Engineer: What is the target?

Analyst: A Mor transcription activator domain-containing protein from Weissella koreensis, possibly just one domain of it. The site combines an exposed strand edge with a largely hydrophobic surface on neighbouring helices.

Engineer: The target sequence is: MNEIDETLLNDAYFQIYVFLDKDKDKLVKFVDKFGEQQINFPVHLYDREKVVTYLSNKLANNQEIDVAFESRLLGYSKRWVNTILREYQKSKIQDEQNGKEDE

The starting design, an 83-residue minibinder, is: GKLPVSATVNVPPGADDEDDDDDDDDGPPPYLTVTFSRDGKGFPVMTVDEFRRRIEDFVRRYGSPPLLLFMRAFADYVVLLMQ

This is the structural model for those sequences.
Amino acid sequence: MNEIDETLLNDAYFQIYVFLDKDKDKLVKFVDKFGEQQINFPVHLYDREKVVTYLSNKLANNQEIDVAFESRLLGYSKRWVNTILREYQKSKIQDEQNGKEDE
Amino acid sequence: GKLPVSATVNVPPGADDEDDDDDDDDGPPPYLTVTFSRDGKGFPVMTVDEFRRRIEDFVRRYGSPPLLLFMRAFADYVVLLMQ
């Protein structure tokens, strides 16, 4: 497993992740917790809002964004990642215009 | 043998995925349902090969590289503990 950022995990995957990291010895403990229950795994490993925050923080810190790399790392399309970048730039330009006193 | 687990790929009708201005998604957001049986009663159980196949199919069709890493680790965990 190359690298999983647990701080980005959505809740469905996080509840499983803690068992993978801490209790690999017996399925019995896992089944005791989740037995006769349904666990639904959404298509995105990472929570959308946490990913938006992650990208926004990188942009706020002037870090360069490699869209193809982030798309594969995060599990969101390149188009979606570019949308987040575009929305951040629009928001920053608007804040700069609003933050200037009328002069 | 058979595992005391079942895995089902679900593709819900229609999408509430209003963030999709991109076309890399193959339709509505699907999910994988995994259920565990303490004794294999009450629902179908499956072979190790079928369990792995369903997980790989889900990831291949709908997932991404980080999901592949997670789901492989999960499948290995389940299989290892049941051997």
């Amino acid at each position: 497993m190359n690298e999983i950022d647990e701080t980005l995990l959505n809740d469905a995957y996080f509840q499983i992740y803690v068992f993978l990291d801490k209790d690999k010895d017996k399925l019995v403990k896992f089944v005791d917790k989740f037995g006769e229950q349904q666990i639904n795994f959404p298509v995105h490993l990472y929570d959308r809002e946490k990913v938006v925050t992650y990208l926004s923080n990188k942009l706020a810190n002037n870090q360069e964004i490699d869209v193809a790399f982030e798309s594969r790392l995060l599990g969101y399309s390149k188009r979606w990642v570019n949308t987040i970048l575009r929305e951040y730039q629009k928001s920053k330009i608007q804040d700069e215009q609003n933050g200037k006193e009328d002069e | 043998g058979k595992l005391p687990v079942s895995a089902t790929v679900n593709v819900p009708p229609g999408a509430d995925d209003e963030d999709d201005d991109d076309d890399d998604d193959d339709g509505p957001p699907p999910y994988l349902t995994v259920t565990f049986s303490r004794d294999g009663k009450g629902f179908p159980v499956m072979t190790v090969d079928e369990f792995r196949r369903r997980i790989e199919d889900f990831v291949r069709r709908y997932g991404s590289p980080p999901l592949l890493l997670f789901m492989r680790a999960f499948a290995d965990y389940v299989v290892l503990l049941m051997q």

How do they meet?

Analyst: The binder's second strand pairs with the target's strand at Ile39 and Phe41, while its second helix lies against the target's Tyr13, Ile16, Leu20 and Phe30. Every structure here, and every gain, loss or lack of change, is computed rather than measured.

Engineer: With that design as the current lead, what about glutamate in place of Asp21 and proline in place of Val45?

Analyst: Both are binder loop residues. Asp21 grazes the target's Arg79, and Val45 has no regular contact. The pair is predicted to be very damaging, leaving no reliable pose. Proline may strain the binder's backbone, but the contacts offer no explanation.

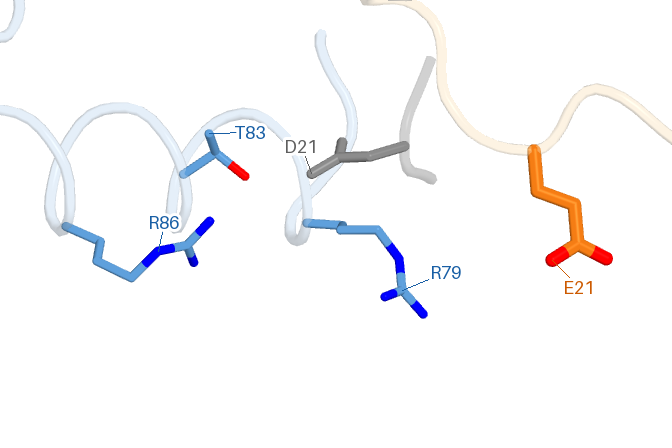
Glutamate in place of Asp21, overlaid on the earlier pose near the target's Arg79, Thr83 and Arg86, with the old side chain gray, the new orange and target residues blue. Only one of the repeated predictions is pictured each time, with dashes for its possible hydrogen bonds; the discussion ignores those that don't recur across predictions.

Engineer: Glutamate in place of Asp23, with tryptophan in place of Ala73?

Analyst: Loop residue Asp23 brushes the target's Arg79, and helical Ala73 just reaches its Leu20. This variant comes out far behind in the prediction, and its placement is uncertain. Tryptophan may be too bulky for that face of the helix.

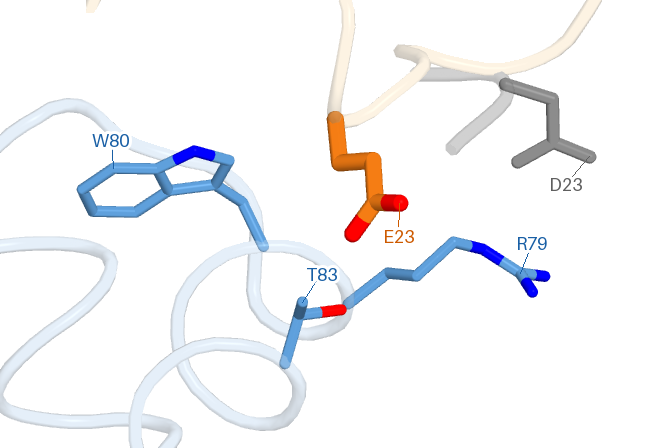
Glutamate in place of Asp23, overlaid on the earlier pose near the target's Arg79, Trp80 and Thr83.

Engineer: How about glycine in place of Arg38, threonine in place of Pro66 and methionine in place of Phe74?

Analyst: The binder's Arg38, in a loop, forms a salt bridge with the target's Asp32. In the second helix, Pro66 skims the target around Tyr46 and Leu73, and Phe74 rests on its Ile16 and Phe41. The predicted effect is strongly negative, with no dependable binding mode. Losing either the charge pair or the aromatic ring could be responsible.

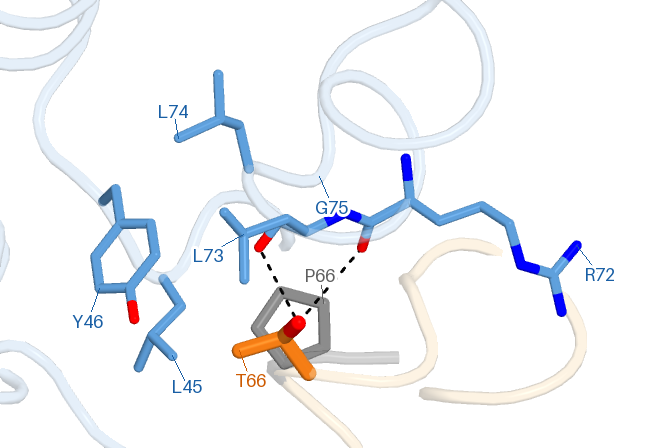
Threonine in place of Pro66, near the target's Leu45, Tyr46, Arg72 and Leu73.

Engineer: Proline in place of Glu18, glutamine in place of Pro29 and glutamate in place of Leu80?

Analyst: None of these binder residues, two in a loop and one in the second helix, consistently touches the target. The mutations are predicted to be tolerated, and the current lead stays. Only Gln29 makes even faint contact, with the target's Val43, so the interface probably changes little.

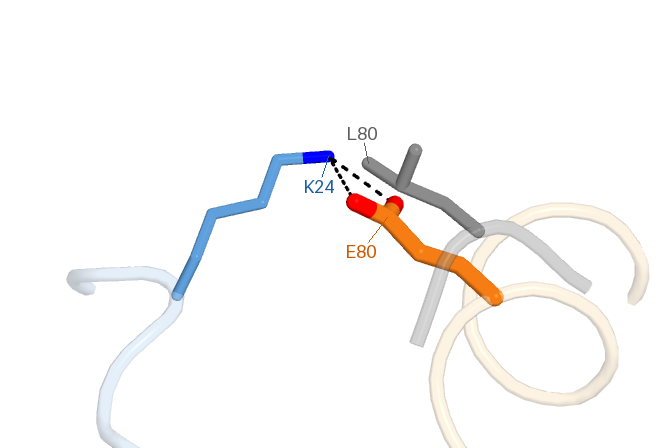
Glutamate in place of Leu80, near the target's Lys24.

Engineer: What happens with valine in place of Leu32 and glutamine in place of Ser64?

Analyst: Leu32, in the pairing strand, hydrogen-bonds backbone to backbone with the target's Phe41 and leans on that residue. Loop residue Ser64 grazes the target's Gly75. The pair is expected to hurt badly, and no convincing complex emerges. Valine suits strands but may be too short to cover the ring.

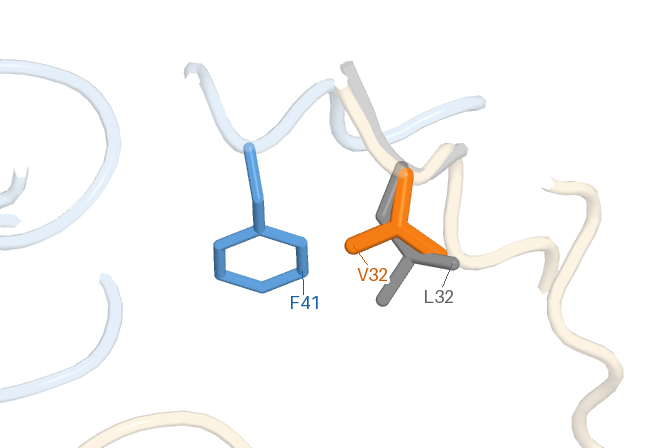
Valine in place of Leu32, overlaid on the earlier pose beside the target's Phe41.

Engineer: Tyrosine in place of Asp21, glutamine in place of Leu69 and arginine in place of Tyr77?

Analyst: Asp21 lightly touches the target's Arg79. From the second helix, Leu69 meets the target's Met1, and Tyr77 covers its Leu20 and Phe30. This set is predicted to diminish binding sharply. Tyr21 finds the target's Val43, while Gln69 nearly lets go of Met1. Arg77 hydrogen-bonds to the target backbone at Leu20 and Lys22 but leaves Phe30. The new polar bonds may be poor compensation for hydrophobic packing.

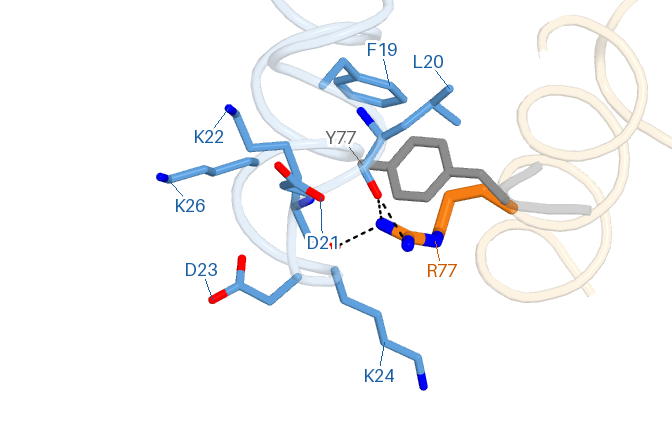
Arginine in place of Tyr77, near the target's Phe19, Leu20 and Lys22.

Engineer: And alanine in place of Val34, with valine in place of both Leu67 and Leu69?

Analyst: The binder's Val34 pairs with the target's Ile39 and touches its Phe41. Helical Leu67 nestles among the target's Tyr13, Val43 and Leu45, and Leu69 meets its Met1. The prediction puts this variant far behind, without a trustworthy pose. Each side chain shrinks, which plausibly leaves gaps.

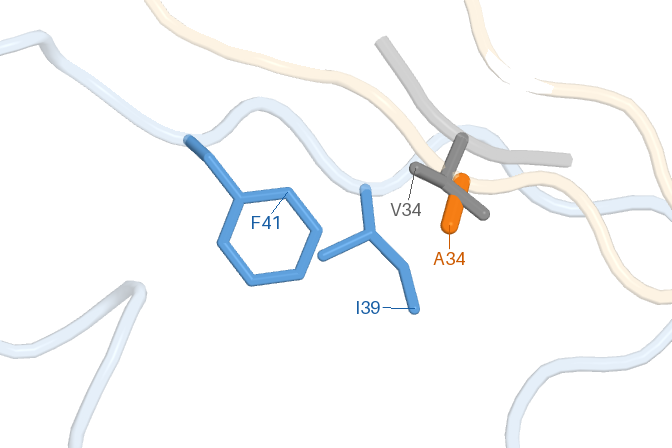
Alanine in place of Val34, overlaid on the earlier pose beside the target's Ile39 and Phe41.

Engineer: Isoleucine in place of Pro30 and aspartate in place of Phe36?

Analyst: Loop residue Pro30 sits against the target's Val43. Strand residue Phe36 lies on the target's Phe30 and Ile39. A large negative effect is predicted, and the binder has no clear position. Aspartate would bring a charge onto a greasy patch, a likely cost, though it is not tested alone.

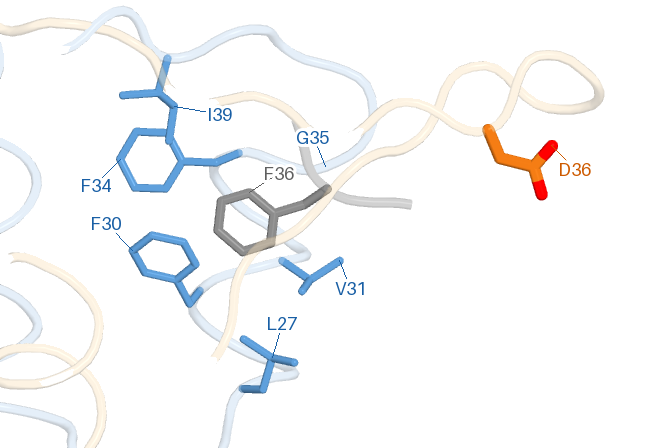
Aspartate in place of Phe36, overlaid on the earlier pose near the target's Phe30, Phe34 and Ile39.

Engineer: What about methionine in place of Arg54 and leucine in place of Tyr77?

Analyst: Arg54, in the binder's first helix, makes no lasting target contact, while Tyr77 covers the target's Leu20 and Phe30. Together the mutations are predicted to be highly damaging, and the pose is unresolved. Leucine keeps the position hydrophobic, so the contacts give no clear cause.

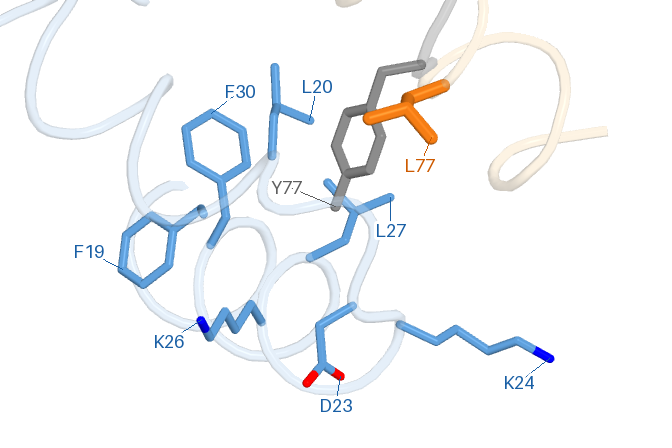
Leucine in place of Tyr77, near the target's Phe19, Leu20, Leu27 and Phe30.

Engineer: Glutamate in place of Phe36 and arginine in place of Phe74?

Analyst: These binder rings contact the target's Phe30 and Ile39, and its Ile16 and Phe41, respectively. Replacing them is expected to hurt greatly, with no credible docking. Burying charges on this nonpolar surface probably means shedding their water for little return.

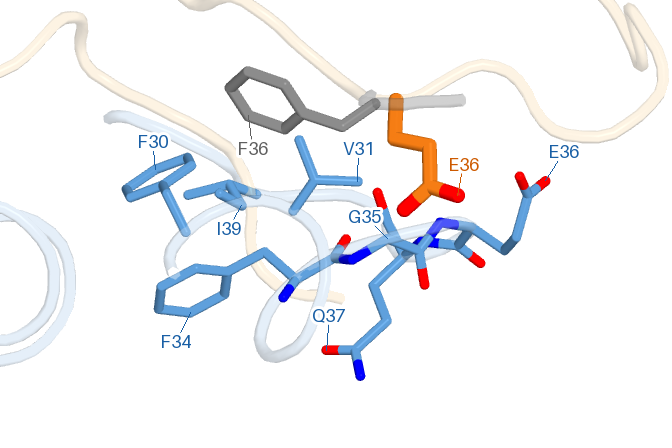
Glutamate in place of Phe36, overlaid on the earlier pose near the target's Phe30, Phe34 and Ile39.

Engineer: Leucine in place of Asp24, valine in place of Leu67 and tyrosine in place of Phe74?

Analyst: Loop residue Asp24 has no steady partner. Leu67 touches the target's Tyr13, Val43 and Leu45, and Phe74 its Ile16 and Phe41. The variant falls far behind in the prediction and lacks a reliable pose. Valine may underfill its space, or tyrosine's hydroxyl may be buried without a partner.

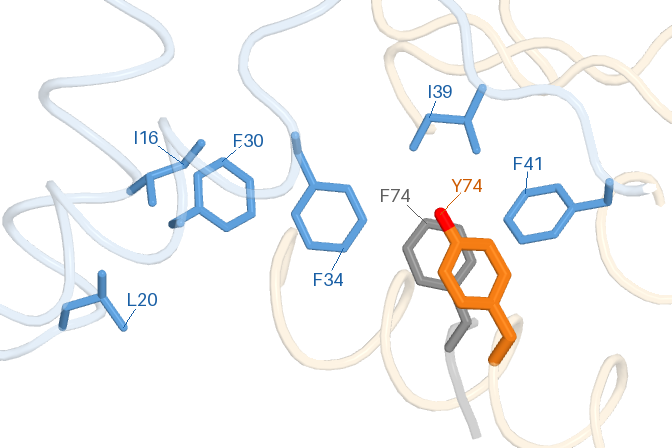
Tyrosine in place of Phe74, near the target's Ile16, Phe30, Ile39 and Phe41.

Engineer: How does aspartate in place of Thr35 fare with leucine in place of Tyr77?

Analyst: Strand residue Thr35 lies against the target's Gln38, and Tyr77 against its Leu20 and Phe30. The pair is predicted to boost binding greatly and becomes the current lead. Asp35 stays on Gln38, while Leu77 meets the target's Phe19, Lys22 and Phe30, and the binder's Ala73 settles onto its Leu20. The helix may seat better. Yet the same leucine fares poorly alongside methionine at 54, so its companion mutation seems to matter, and neither mutation here earns sole credit.

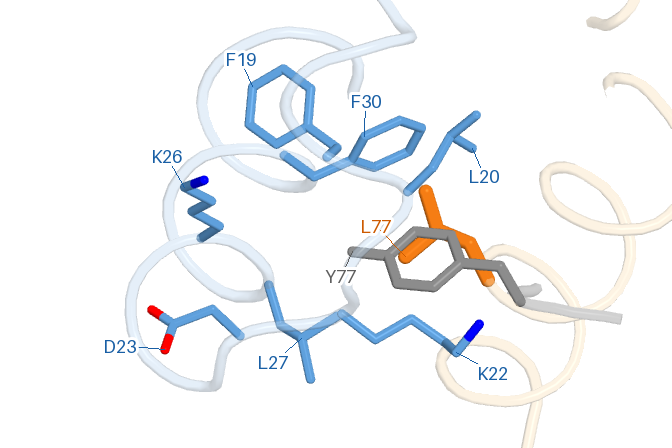
Leucine in place of Tyr77, near the target's Phe19, Leu20, Lys22 and Phe30.

Engineer: On that lead, glutamine in place of Pro29, arginine in place of Leu69 and glutamate in place of Leu80?

Analyst: Pro29 brushes the target's Val43. Leu69 now rests on the target's Glu3 and Ile4, and Leu80 on its Lys22 and Leu27. The predicted effect is heavily negative. Gln29 still just reaches Val43, Arg69 shifts to the target's Asn2, and Glu80 forms a salt bridge with its Lys24. The mutations at 29 and 80 are tolerated in the starting design, which points toward arginine, although Leu80 now has packing to lose too.

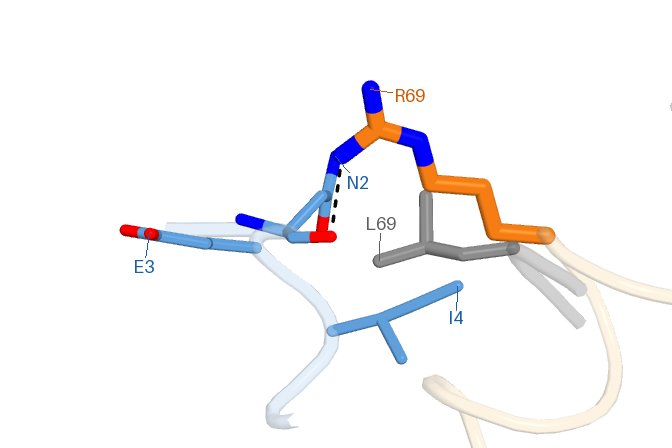
Arginine in place of Leu69, near the target's Asn2, Glu3 and Ile4.

Engineer: Histidine in place of Leu3, asparagine in place of Asp35 and glutamate in place of Arg38?

Analyst: Loop residue Leu3 grazes the target's Phe30, Asp35 lies on its Gln38, and Arg38 lightly touches its Glu36. These mutations are predicted to diminish binding severely, leaving the pose in doubt. Glutamate at 38 might be repelled by the target's acidic Asp32 and Glu36.

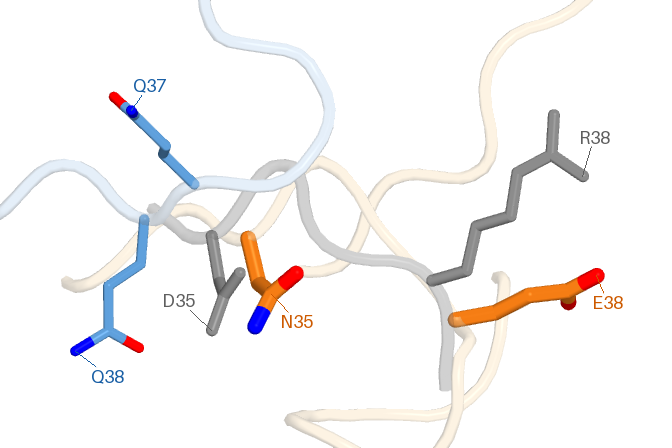
Asparagine in place of Asp35 and glutamate in place of Arg38, near the target's Gln37 and Gln38.

Engineer: What about lysine in place of Pro4, proline in place of Asp17 and glutamine in place of Pro29?

Analyst: Pro4, in the binder's first strand, and Asp17, in a loop, have no regular target contact. Pro29 brushes the target's Val43. The set is predicted to be advantageous, and all three mutations enter the current lead. Gln29 now rests on Val43, while Lys4 and Pro17 find no steady partner. The binder's Asp25 gains contact with the target's Trp80, and Asp35 hydrogen-bonds to its Gln38. The long loop may settle better, but glutamine at 29 brings no gain in its other combinations.

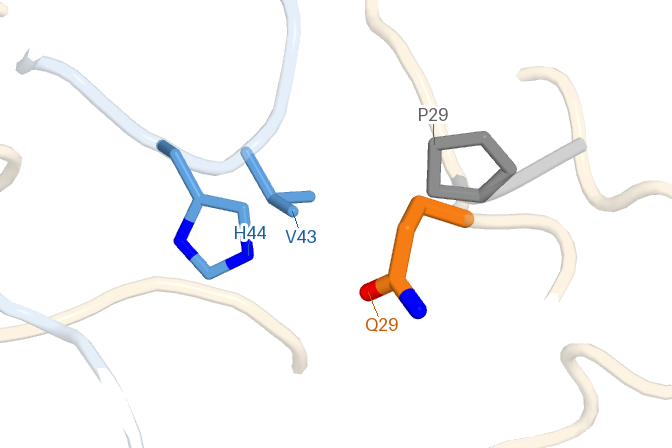
Glutamine in place of Pro29, near the target's Val43 and His44.

Engineer: Alanine in place of both Asp23 and Val59?

Analyst: Asp23 skims the target's Ser77 and Arg79, and Val59, in the first helix, has no consistent contact. The predicted effect is about neutral, so the current lead stands. Ala23 skims the same residues, suggesting that the charge there contributes little.

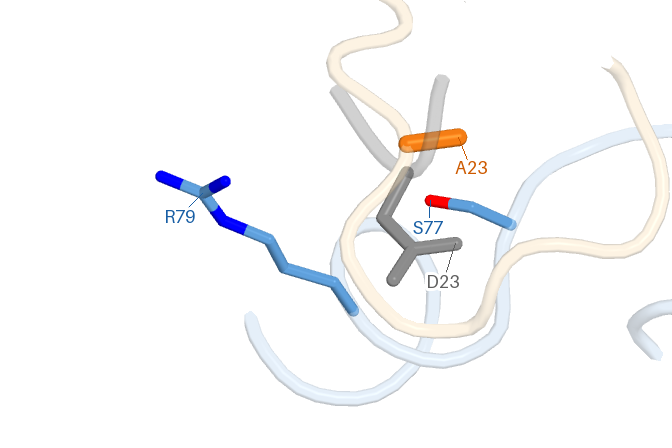
Alanine in place of Asp23, near the target's Ser77 and Arg79.

Engineer: Glutamate in place of Asp21, arginine in place of Leu69 and alanine in place of Leu81?

Analyst: Asp21 now has no steady partner. Leu69 rests on the target's Glu3 and Ile4, and helical Leu81 on its Leu27, Phe30 and Val31. This variant comes out behind in the prediction. Glu21 finds no partner either, Arg69 only grazes Glu3, and Ala81 keeps just Phe30. Reduced hydrophobic packing at either helix position is a plausible cause.

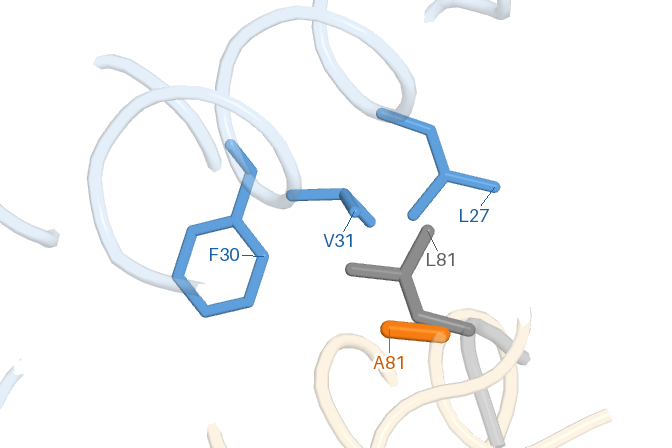
Alanine in place of Leu81, near the target's Leu27, Phe30 and Val31.

Engineer: Which design is best overall?

Analyst: The one carrying Lys4, Pro17, Gln29, Asp35 and Leu77. It comes out far ahead of the start in the prediction, with a confidently modelled interface. Its sequence is: GKLKVSATVNVPPGADPEDDDDDDDDGPQPYLTVDFSRDGKGFPVMTVDEFRRRIEDFVRRYGSPPLLLFMRAFADLVVLLMQ

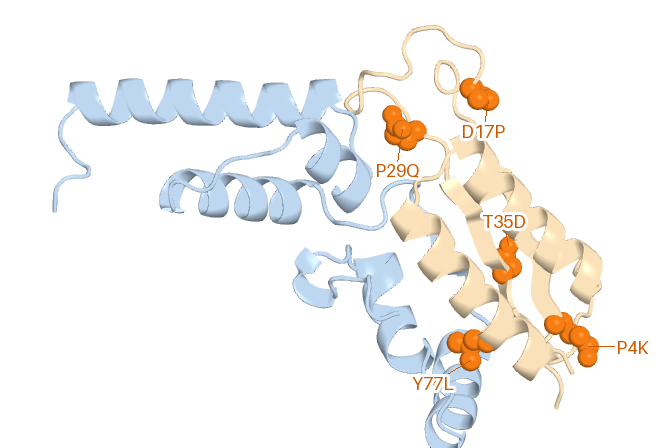
The whole final complex, with the target pale blue, the binder pale orange and side chains that differ from the start as orange spheres.

Engineer: So what does this target want from a binder?

Analyst: The predictions favor a paired strand with hydrophobic packing beside it. On the binder's strand, that means Leu32 and Val34 against the target's Phe41, and Phe36 on its Phe30 and Ile39. On the helix, Leu67, Phe70 and Phe74 cover the surface around the target's Tyr13, Ile16 and Leu45, although Phe70 is never varied. Leucines at 69, 77 and 81 extend that cover, with Ala73 staying small.

Polar side chains are favored at the rim: the binder's Asp35 by the target's Gln38, Arg38 by its Asp32, and the acidic loop by its Arg48 and Ser77. The predictions argue against charges on the hydrophobic face, smaller side chains at its packed positions and a reversed charge at 38. Because every variant combines mutations, each preference for a single position remains an inference.